Q: The target is a cyanobacterial transcriptional regulator of the HxlR family: MVPNNEQIILGADCPMRQMLDLLGDKWTPPVLYLLSSGTKRYTDFQRQIPGISKKMLTQTLRRLESAGVVNRTVYPIVPPKVEYNLTPFGEKLIEPIAGLAEWAWQHQEELKLVSERQQMSLSSQKLKL

The starting binder is this nanobody: EVQLVESGGGLVQPGGSLTLSCAASGFTIRYKYPAWYRQAPGKKRELVAGIFFSGTTNYMDSVKGRFTISRDNAKNSVYLQMNSLRAEDTAVYYCATRGLMASREEGVWGQGTLVTVSS

Here is the predicted structure of the unmutated complex.
Amino acid sequence: MVPNNEQIILGADCPMRQMLDLLGDKWTPPVLYLLSSGTKRYTDFQRQIPGISKKMLTQTLRRLESAGVVNRTVYPIVPPKVEYNLTPFGEKLIEPIAGLAEWAWQHQEELKLVSERQQMSLSSQKLKL
Amino acid sequence: EVQLVESGGGLVQPGGSLTLSCAASGFTIRYKYPAWYRQAPGKKRELVAGIFFSGTTNYMDSVKGRFTISRDNAKNSVYLQMNSLRAEDTAVYYCATRGLMASREEGVWGQGTLVTVSS
């Protein structure tokens, strides 16, 4: 017999997955958070986000522009001025980002224990070599 | 275009009260970590009070129970209610922001407002 039961499969389009795809990059939250204090130039990000490479910053800004989160404005002066600011949708994203950052700060002791447990598990796995 | 403007400082007797105000323009203060700092003559600048996005507050030990930080999102403003003032509270008080995401985020600083507590 062929089974008559239907399985309900939740697809890849769930809103939380879409949110994680948008924000799950290491550099996206810091870039957006800086833009919450106003218009920025490329060098503002480099100066204020330690460890970000020019390649990673460029890729992050391009992705956010194509996603409709960030506006890129080019002023045709000499030399050309390029500025970045949040779109209305990008402004909405600051709220969950700020909330998560505050939560992480408030729960840093528990997060430290999580890291310690993971490190001990990895050490046990290394003994199987 | 981005600025913080403090007001409300002045001369007050010990045991008195003052309310400091900090108005932000050019950005939304709620999403940053706004805080009050103070610097007395010959002393290092110190954090007095801060308010997180959720409204959760932090205070230095010597002001707990006497000072209250608050935020009015509609006015894009932050306040410091200072009660039971003491001579050691005499300082220039600054409103400033700090980011929670990037360790080198440049804060926005006001020019300061003087609070003098004396007889």
């Amino acid at each position: 017999m062929v089974p008559n039961n239907e399985q309900i499969i939740l697809g890849a389009d769930c809103p939380m997955r879409q949110m994680l795809d948008l924000l799950g990059d290491k550099w996206t939250p810091p870039v957006l958070y800086l833009l919450s204090s106003g218009t920025k130039r490329y060098t503002d990000f480099q100066r204020q986000i330690p460890g970000i490479s020019k390649k990673m910053l460029t890729q992050t800004l391009r992705r956010l522009e194509s996603a409709g989160v960030v506006n890129r404005t080019v002023y045709p002066i000499v030399p050309p001025k390029v500025e970045y600011n949040l779109t209305p949708f990008g402004e909405k994203l600051i709220e969950p980002i700020a909330g998560l950052a505050e939560w992480a700060w408030q729960h840093q002791e528990e997060l430290k224990l999580v890291s310690e447990r993971q490190q001990m598990s990895l050490s046990s796995q290394k003994l199987k070599l | 275009e981005v600025q913080l403007v403090e007001s409300g400082g002045g001369l007050v007797q010990p045991g008195g009260s003052l309310t400091l105000s900090c108005a932000a323009s050019g950005f939304t203060i709620r999403y940053k970590y706004p805080a009050w700092y103070r610097q007395a003559p010959g002393k290092k600048r110190e954090l007095v009070a801060g308010i997180f996005f959720s409204g959760t507050t932090n205070y230095m030990d010597s002001v707990k129970g006497r000072f209250t930080i608050s935020r009015d999102n509609a006015k894009n403003s932050v306040y410091l209610q200072m009660n039971s003032l003491r001579a050691e509270d005499t300082a220039v008080y600054y409103c400033a922001t700090r980011g929670l995401m990037a360790s080198r985020e440049e804060g926005v600083w006001g020019q300061g407002t003087l609070v003098t507590v004396s007889s």

How does it sit on the target?

A: CDR1 lies against the target's Tyr33, Ser36, Ser37, Ile94 and Glu95. CDR2 covers the target helix from Glu95 to Trp105, and CDR3 reaches the target's Pro29, Tyr33, Gln48 and Ala101. Numbering is sequential along each chain, not an antibody scheme. All structures and binding outcomes here are computed predictions, not measurements.

Q: What do F27N and T56V do together?

A: The binder's Phe27 rests on target Ser37, while Thr56 grazes target Glu102 and Gln106. This mutant is predicted to bind far better and becomes the reference, the design that later changes build on. The pose shifts, and Asn27 adds a hydrogen bond to the backbone of Ser37. That bond may help, though this comparison cannot separate the two changes.

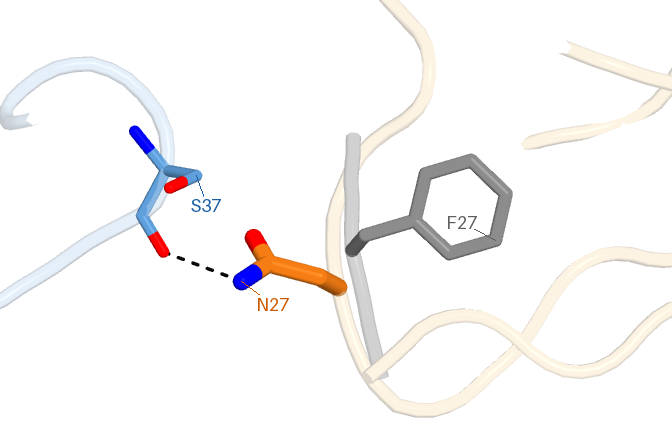
F27N beside target Ser37, with the old side chain gray, the new one orange and the target blue. Throughout, dashed lines are the polar contacts of just the one model drawn; the description keeps to bonds found in a majority of the models.

Q: How about N27F, G99L and R104S?

A: Asn27 has that backbone bond, Gly99 brushes target Tyr33, and Arg104 hydrogen-bonds to target Gln108. Predicted binding is far weaker, so the reference stands. The mutant cannot be placed reliably, which leaves the cause open.

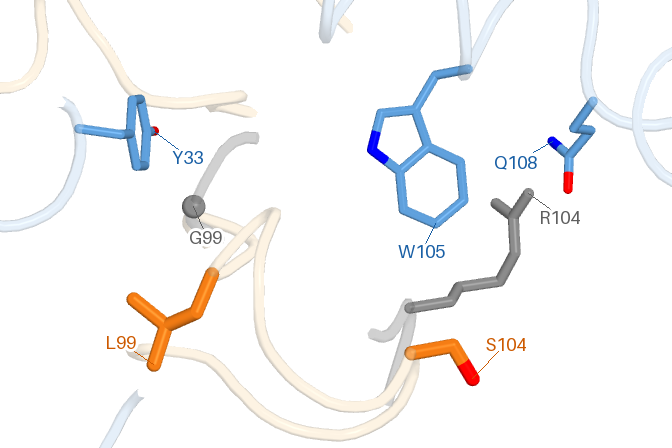
R104S and G99L with target Tyr33, Trp105 and Gln108.

Q: And N27F alone?

A: Asn27 both touches and hydrogen-bonds to target Ser37. The mutant is predicted to bind worse. Phe27 keeps the contact but cannot make the bond, and the binder's Leu100 loses a backbone bond to target Tyr33. Although binder Lys32 gains contacts, a polar amide seems to suit position 27 better than a ring.

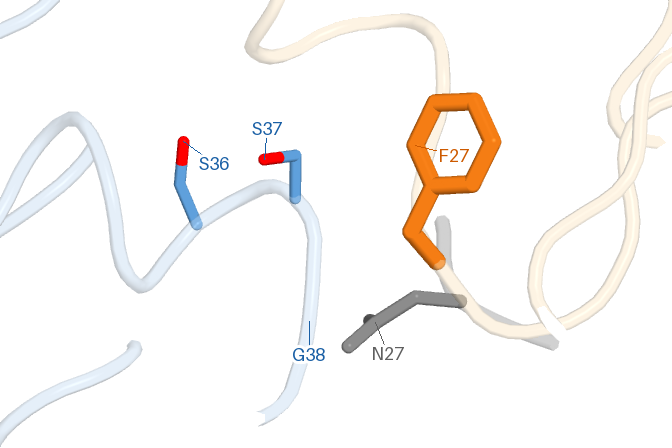
N27F near target Ser36, Ser37 and Gly38.

Q: What happens with F52N?

A: Phe52, in CDR2, lies across the target's Glu102, Trp105 and Gln106. This mutant is expected to be a far weaker binder. No dependable pose emerges, but a small amide probably cannot replace the broad surface that the ring presents to the helix.

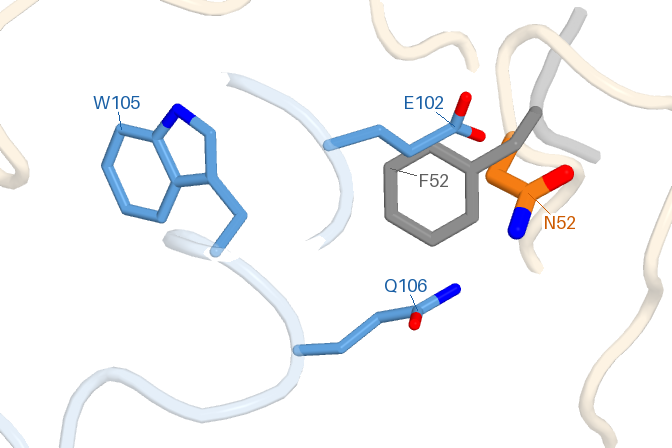
F52N with target Glu102, Trp105 and Gln106.

Q: What about its neighbor, with F53K?

A: Phe53 covers the target's Glu95, Ala98, Gly99 and Glu102. Predicted binding is much weaker. Lys53 forms a salt bridge to Glu95 and a backbone bond to Glu102, but the pose moves and Asn27 loses its bond to target Ser37. Alanine and glycine leave a shallow patch on the helix, which likely suits a ring better than a flexible, charged chain.

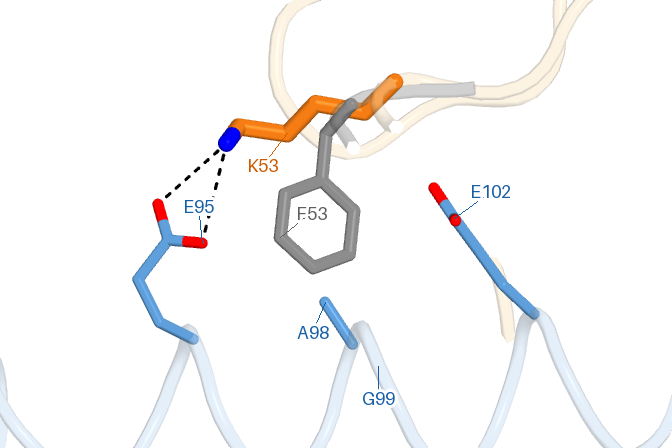
F53K against target Glu95, Ala98, Gly99 and Glu102.

Q: Suppose Y31I, M101Y and R104W are combined?

A: Tyr31 bonds through its backbone to target Tyr33 and leans on target Ile94, Glu95 and Ala98. Met101 nestles among target Pro29, Pro30, Tyr33 and Ala101, and Arg104 bonds to target Gln108. The mutant is predicted to bind far worse, and its placement is uncertain. Reshaping two well-packed side chains may spoil the fit, but no single change can be blamed.

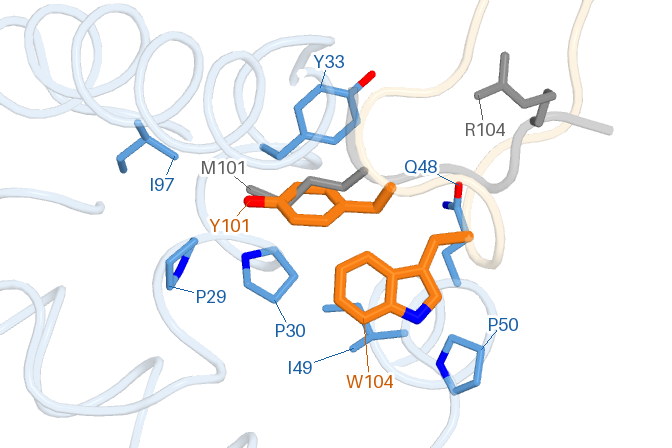
M101Y and R104W amid target residues including Pro29, Tyr33, Gln48 and Pro50.

Q: What does R98S do?

A: The binder's Arg98, in CDR3, lies against target Trp105. With serine there, the design is expected to be a weaker binder. Ser98 makes no lasting target contact, probably because it is too short to reach the indole ring.

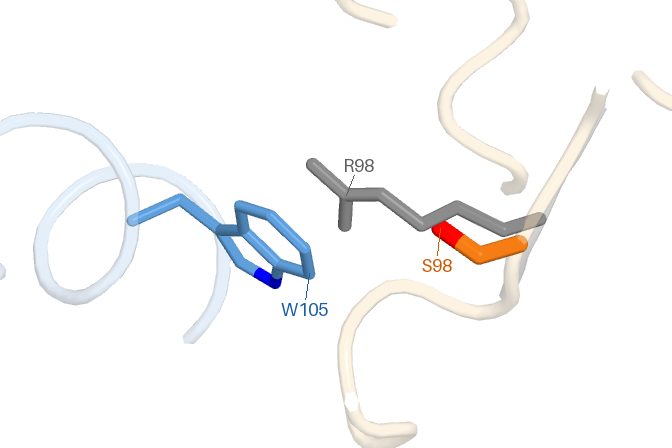
R98S beside target Trp105.

Q: And K32I?

A: Lys32, in CDR1, only skims target Tyr33 in the reference. The mutant is predicted to bind worse. In a shifted pose, Ile32 meets target Ala98, Ala101, Glu102 and Trp105, and binder Arg30 gains contacts too. However, Asn27 and Tyr31 lose their bonds to target Ser37 and Tyr33, so the new packing seems to cost the loop its existing hold.

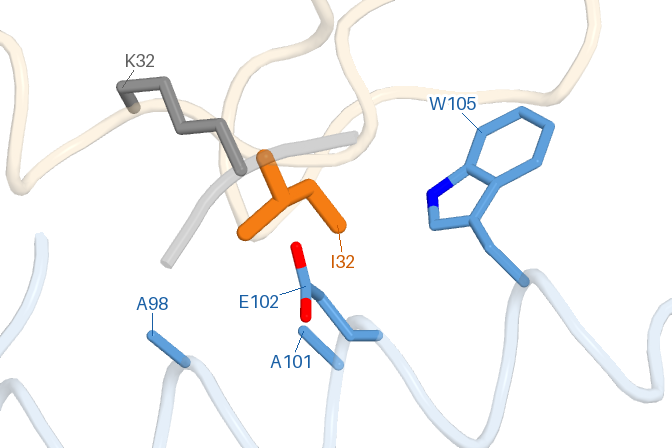
K32I with target Ala98, Ala101, Glu102 and Trp105.

Q: How do V56H, R98W and R104Y fare?

A: Val56 lightly touches target Gln106, Arg98 rests on target Trp105, and Arg104 bonds to target Gln108. Predicted binding is about the same, and the reference is kept. His56 settles against Gln106, while neither Trp98 nor Tyr104 holds a steady contact. The binder's Ser54 and Leu100 gain contacts, so gains and losses may cancel.

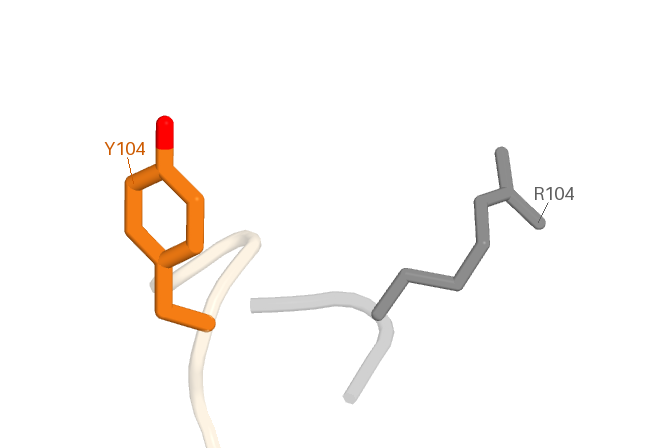
R104Y, with no target residue near enough to draw.

Q: What about T28R, P34A and V56T?

A: Thr28 grazes target Ser36, the binder's Pro34 has no stable contact, and Val56 brushes target Gln106. This mutant is predicted to bind better and becomes the reference. Arg28 hydrogen-bonds to the backbone at target Ser36 and Ser37 and forms a salt bridge with target Glu91, though Asn27 gives up its bond to Ser37. Ala34 and Thr56 make little or no contact. Arginine's reach and charge offer the likeliest explanation, but its effect is not isolated.

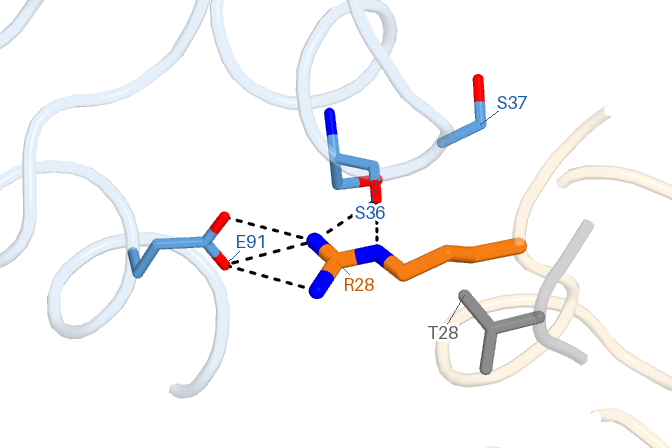
T28R with target Ser36, Ser37 and Glu91.

Q: What does F52K do on that background?

A: Phe52 still spans target Glu102, Trp105 and Gln106. Predicted binding is far weaker. Lys52 touches only Glu102 and forms no salt bridge, which suggests that a nearby opposite charge is a poor substitute for aromatic packing.

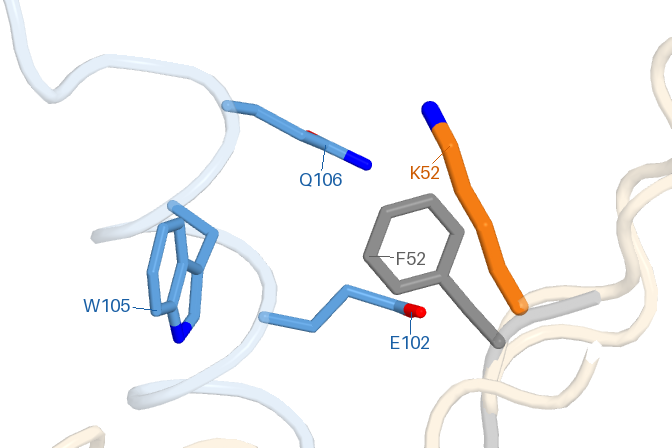
F52K facing target Glu102, Trp105 and Gln106.

Q: And L100G?

A: Leu100, in CDR3, sits among the target's Tyr33, Ala98, Ala101, Glu102 and Trp105, with a backbone bond to Tyr33. The mutant is expected to be a much weaker binder. Gly100 makes backbone bonds to both Tyr33 and Trp105, but the side-chain packing is gone. Filling this largely nonpolar hollow appears to matter, and glycine may also loosen the loop.

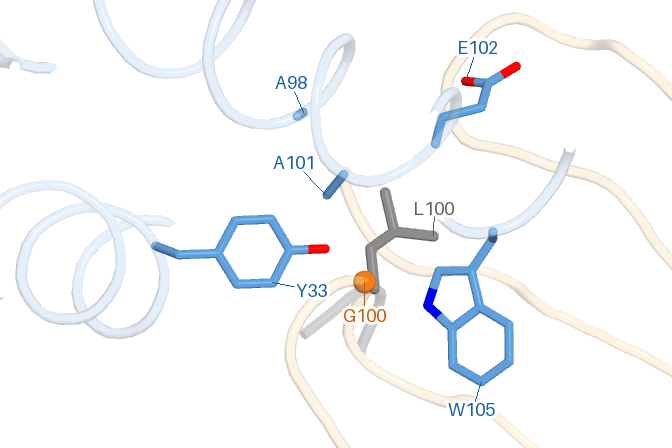
L100G among target Tyr33, Ala98, Ala101, Glu102 and Trp105.

Q: What comes of pairing N27F with R104S?

A: Asn27 now simply rests on target Ser37, and Arg104 just reaches target Gln108. The pair is predicted to bind worse. Phe27 makes only glancing contact with Ser37, and Ser104 has no steady partner. Either loss could contribute.

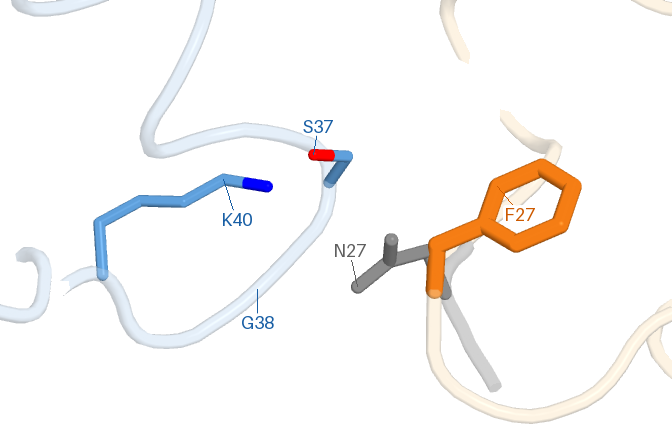
N27F near target Ser37, Gly38 and Lys40.

Q: How about K32P with M101L?

A: Lys32 skims target Tyr33 and Ser37, while Met101 fits against target Pro29, Pro30, Tyr33 and Ala101. Predicted binding is far weaker, with no trustworthy pose to inspect. Proline might distort CDR1, or branched leucine might fit less well than flexible methionine.

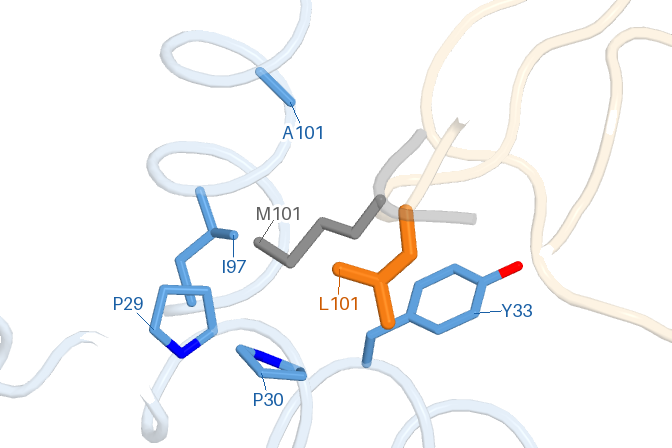
M101L with target Pro29, Pro30, Tyr33, Ile97 and Ala101.

Q: What happens with A102P?

A: The binder's Ala102, in CDR3, has no consistent target contact. The mutant is expected to be a stronger binder and becomes the reference. Pro102 only brushes target Gln48 and Pro50, but binder Ser103 and Arg104 now hydrogen-bond to the backbone of Gln48, while Met101 loses some packing. Proline restricts the backbone, so it may hold the loop in a shape that favors those bonds.

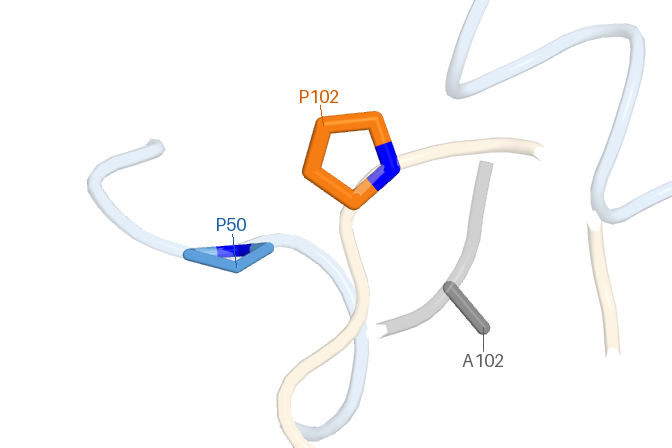
A102P beside target Pro50.

Q: And F52V?

A: Phe52 again covers target Glu102, Trp105 and Gln106. This mutant is predicted to bind worse. Val52 reaches only Glu102, so being hydrophobic seems insufficient. As with asparagine and lysine, the likely problem is the missing ring.

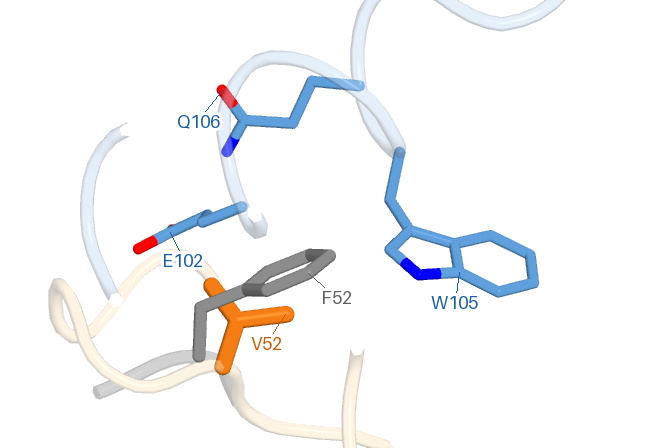
F52V with target Glu102, Trp105 and Gln106.

Q: What do R30K, S54I and R98T do together?

A: Arg30 forms a salt bridge with target Glu95, Ser54 bonds to target Glu102 through backbone and side chain, and Arg98 lies on target Trp105. Predicted binding is far weaker, and the pose is unresolved. Isoleucine lacks serine's hydroxyl and threonine lacks arginine's reach, but each change's share is unknown.

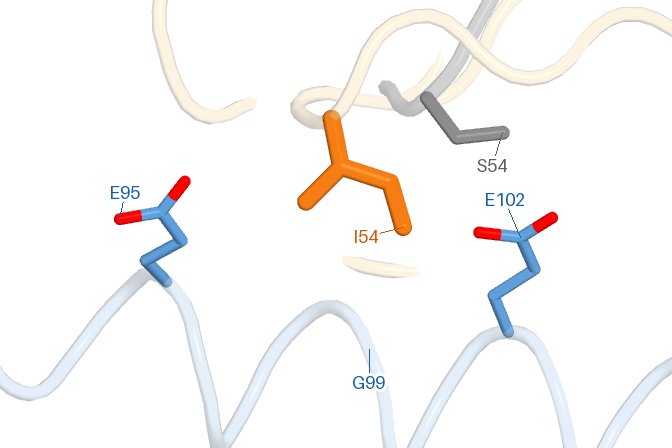
S54I near target Glu95, Gly99 and Glu102.

Q: How does N27F fare in the present reference?

A: Here Asn27 touches target Ser37 and hydrogen-bonds to target Lys40. The mutant is predicted to bind far worse. Phe27 loses the bond and scarcely meets Ser37, while Arg30 loses its salt bridge to target Glu95 and Arg104 its packing against target Gln48. The bulky ring may disturb contacts well beyond its own site.

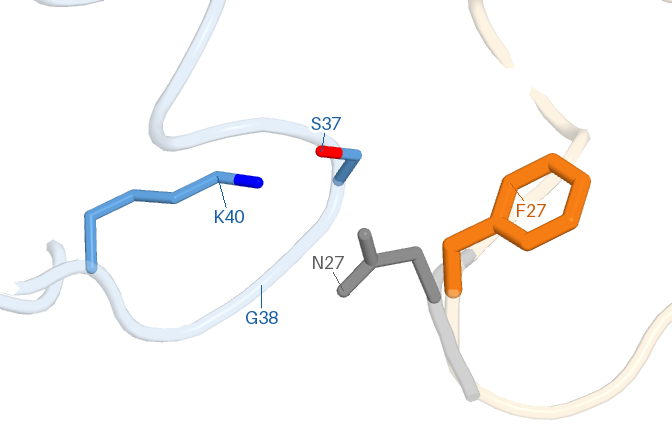
N27F beside target Ser37, Gly38 and Lys40.

Q: Which design comes out best overall?

A: The reference carrying F27N, T28R, P34A and A102P, with position 56 back at threonine, is predicted to bind far better than the start, and its interface is modeled with confidence. Its sequence is: EVQLVESGGGLVQPGGSLTLSCAASGNRIRYKYAAWYRQAPGKKRELVAGIFFSGTTNYMDSVKGRFTISRDNAKNSVYLQMNSLRAEDTAVYYCATRGLMPSREEGVWGQGTLVTVSS

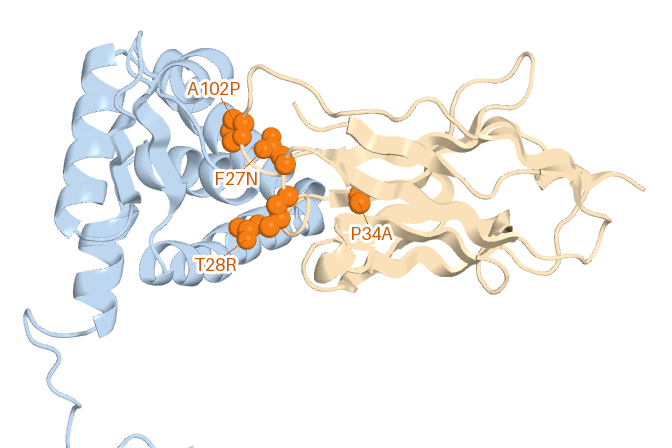
The whole final complex, with the target pale blue, the binder pale orange and side chains that differ from the start as orange spheres.

Q: So what does this target want from a binder?

A: The predictions favor nonpolar cover for the target helix from Glu95 to Gln106: aromatic rings at binder positions 52 and 53, leucine at 100, and arginine's long chain at 98 against target Trp105. Around that core they favor polar contacts, most clearly Asn27 near target Ser37 and Lys40. Proline at binder position 102 appears to help CDR3 bond to target Gln48.

The favored design also has Arg28 and Arg30 paired with target Glu91 and Glu95, Ser54 bonded to target Glu102, and Tyr31 and Met101 supplying packing, though these positions are only changed in combination with others. The predictions argue against phenylalanine at binder position 27, isoleucine at 32, shrinking Phe52 or Leu100, and trading either CDR2 ring for lysine, even with a target glutamate nearby.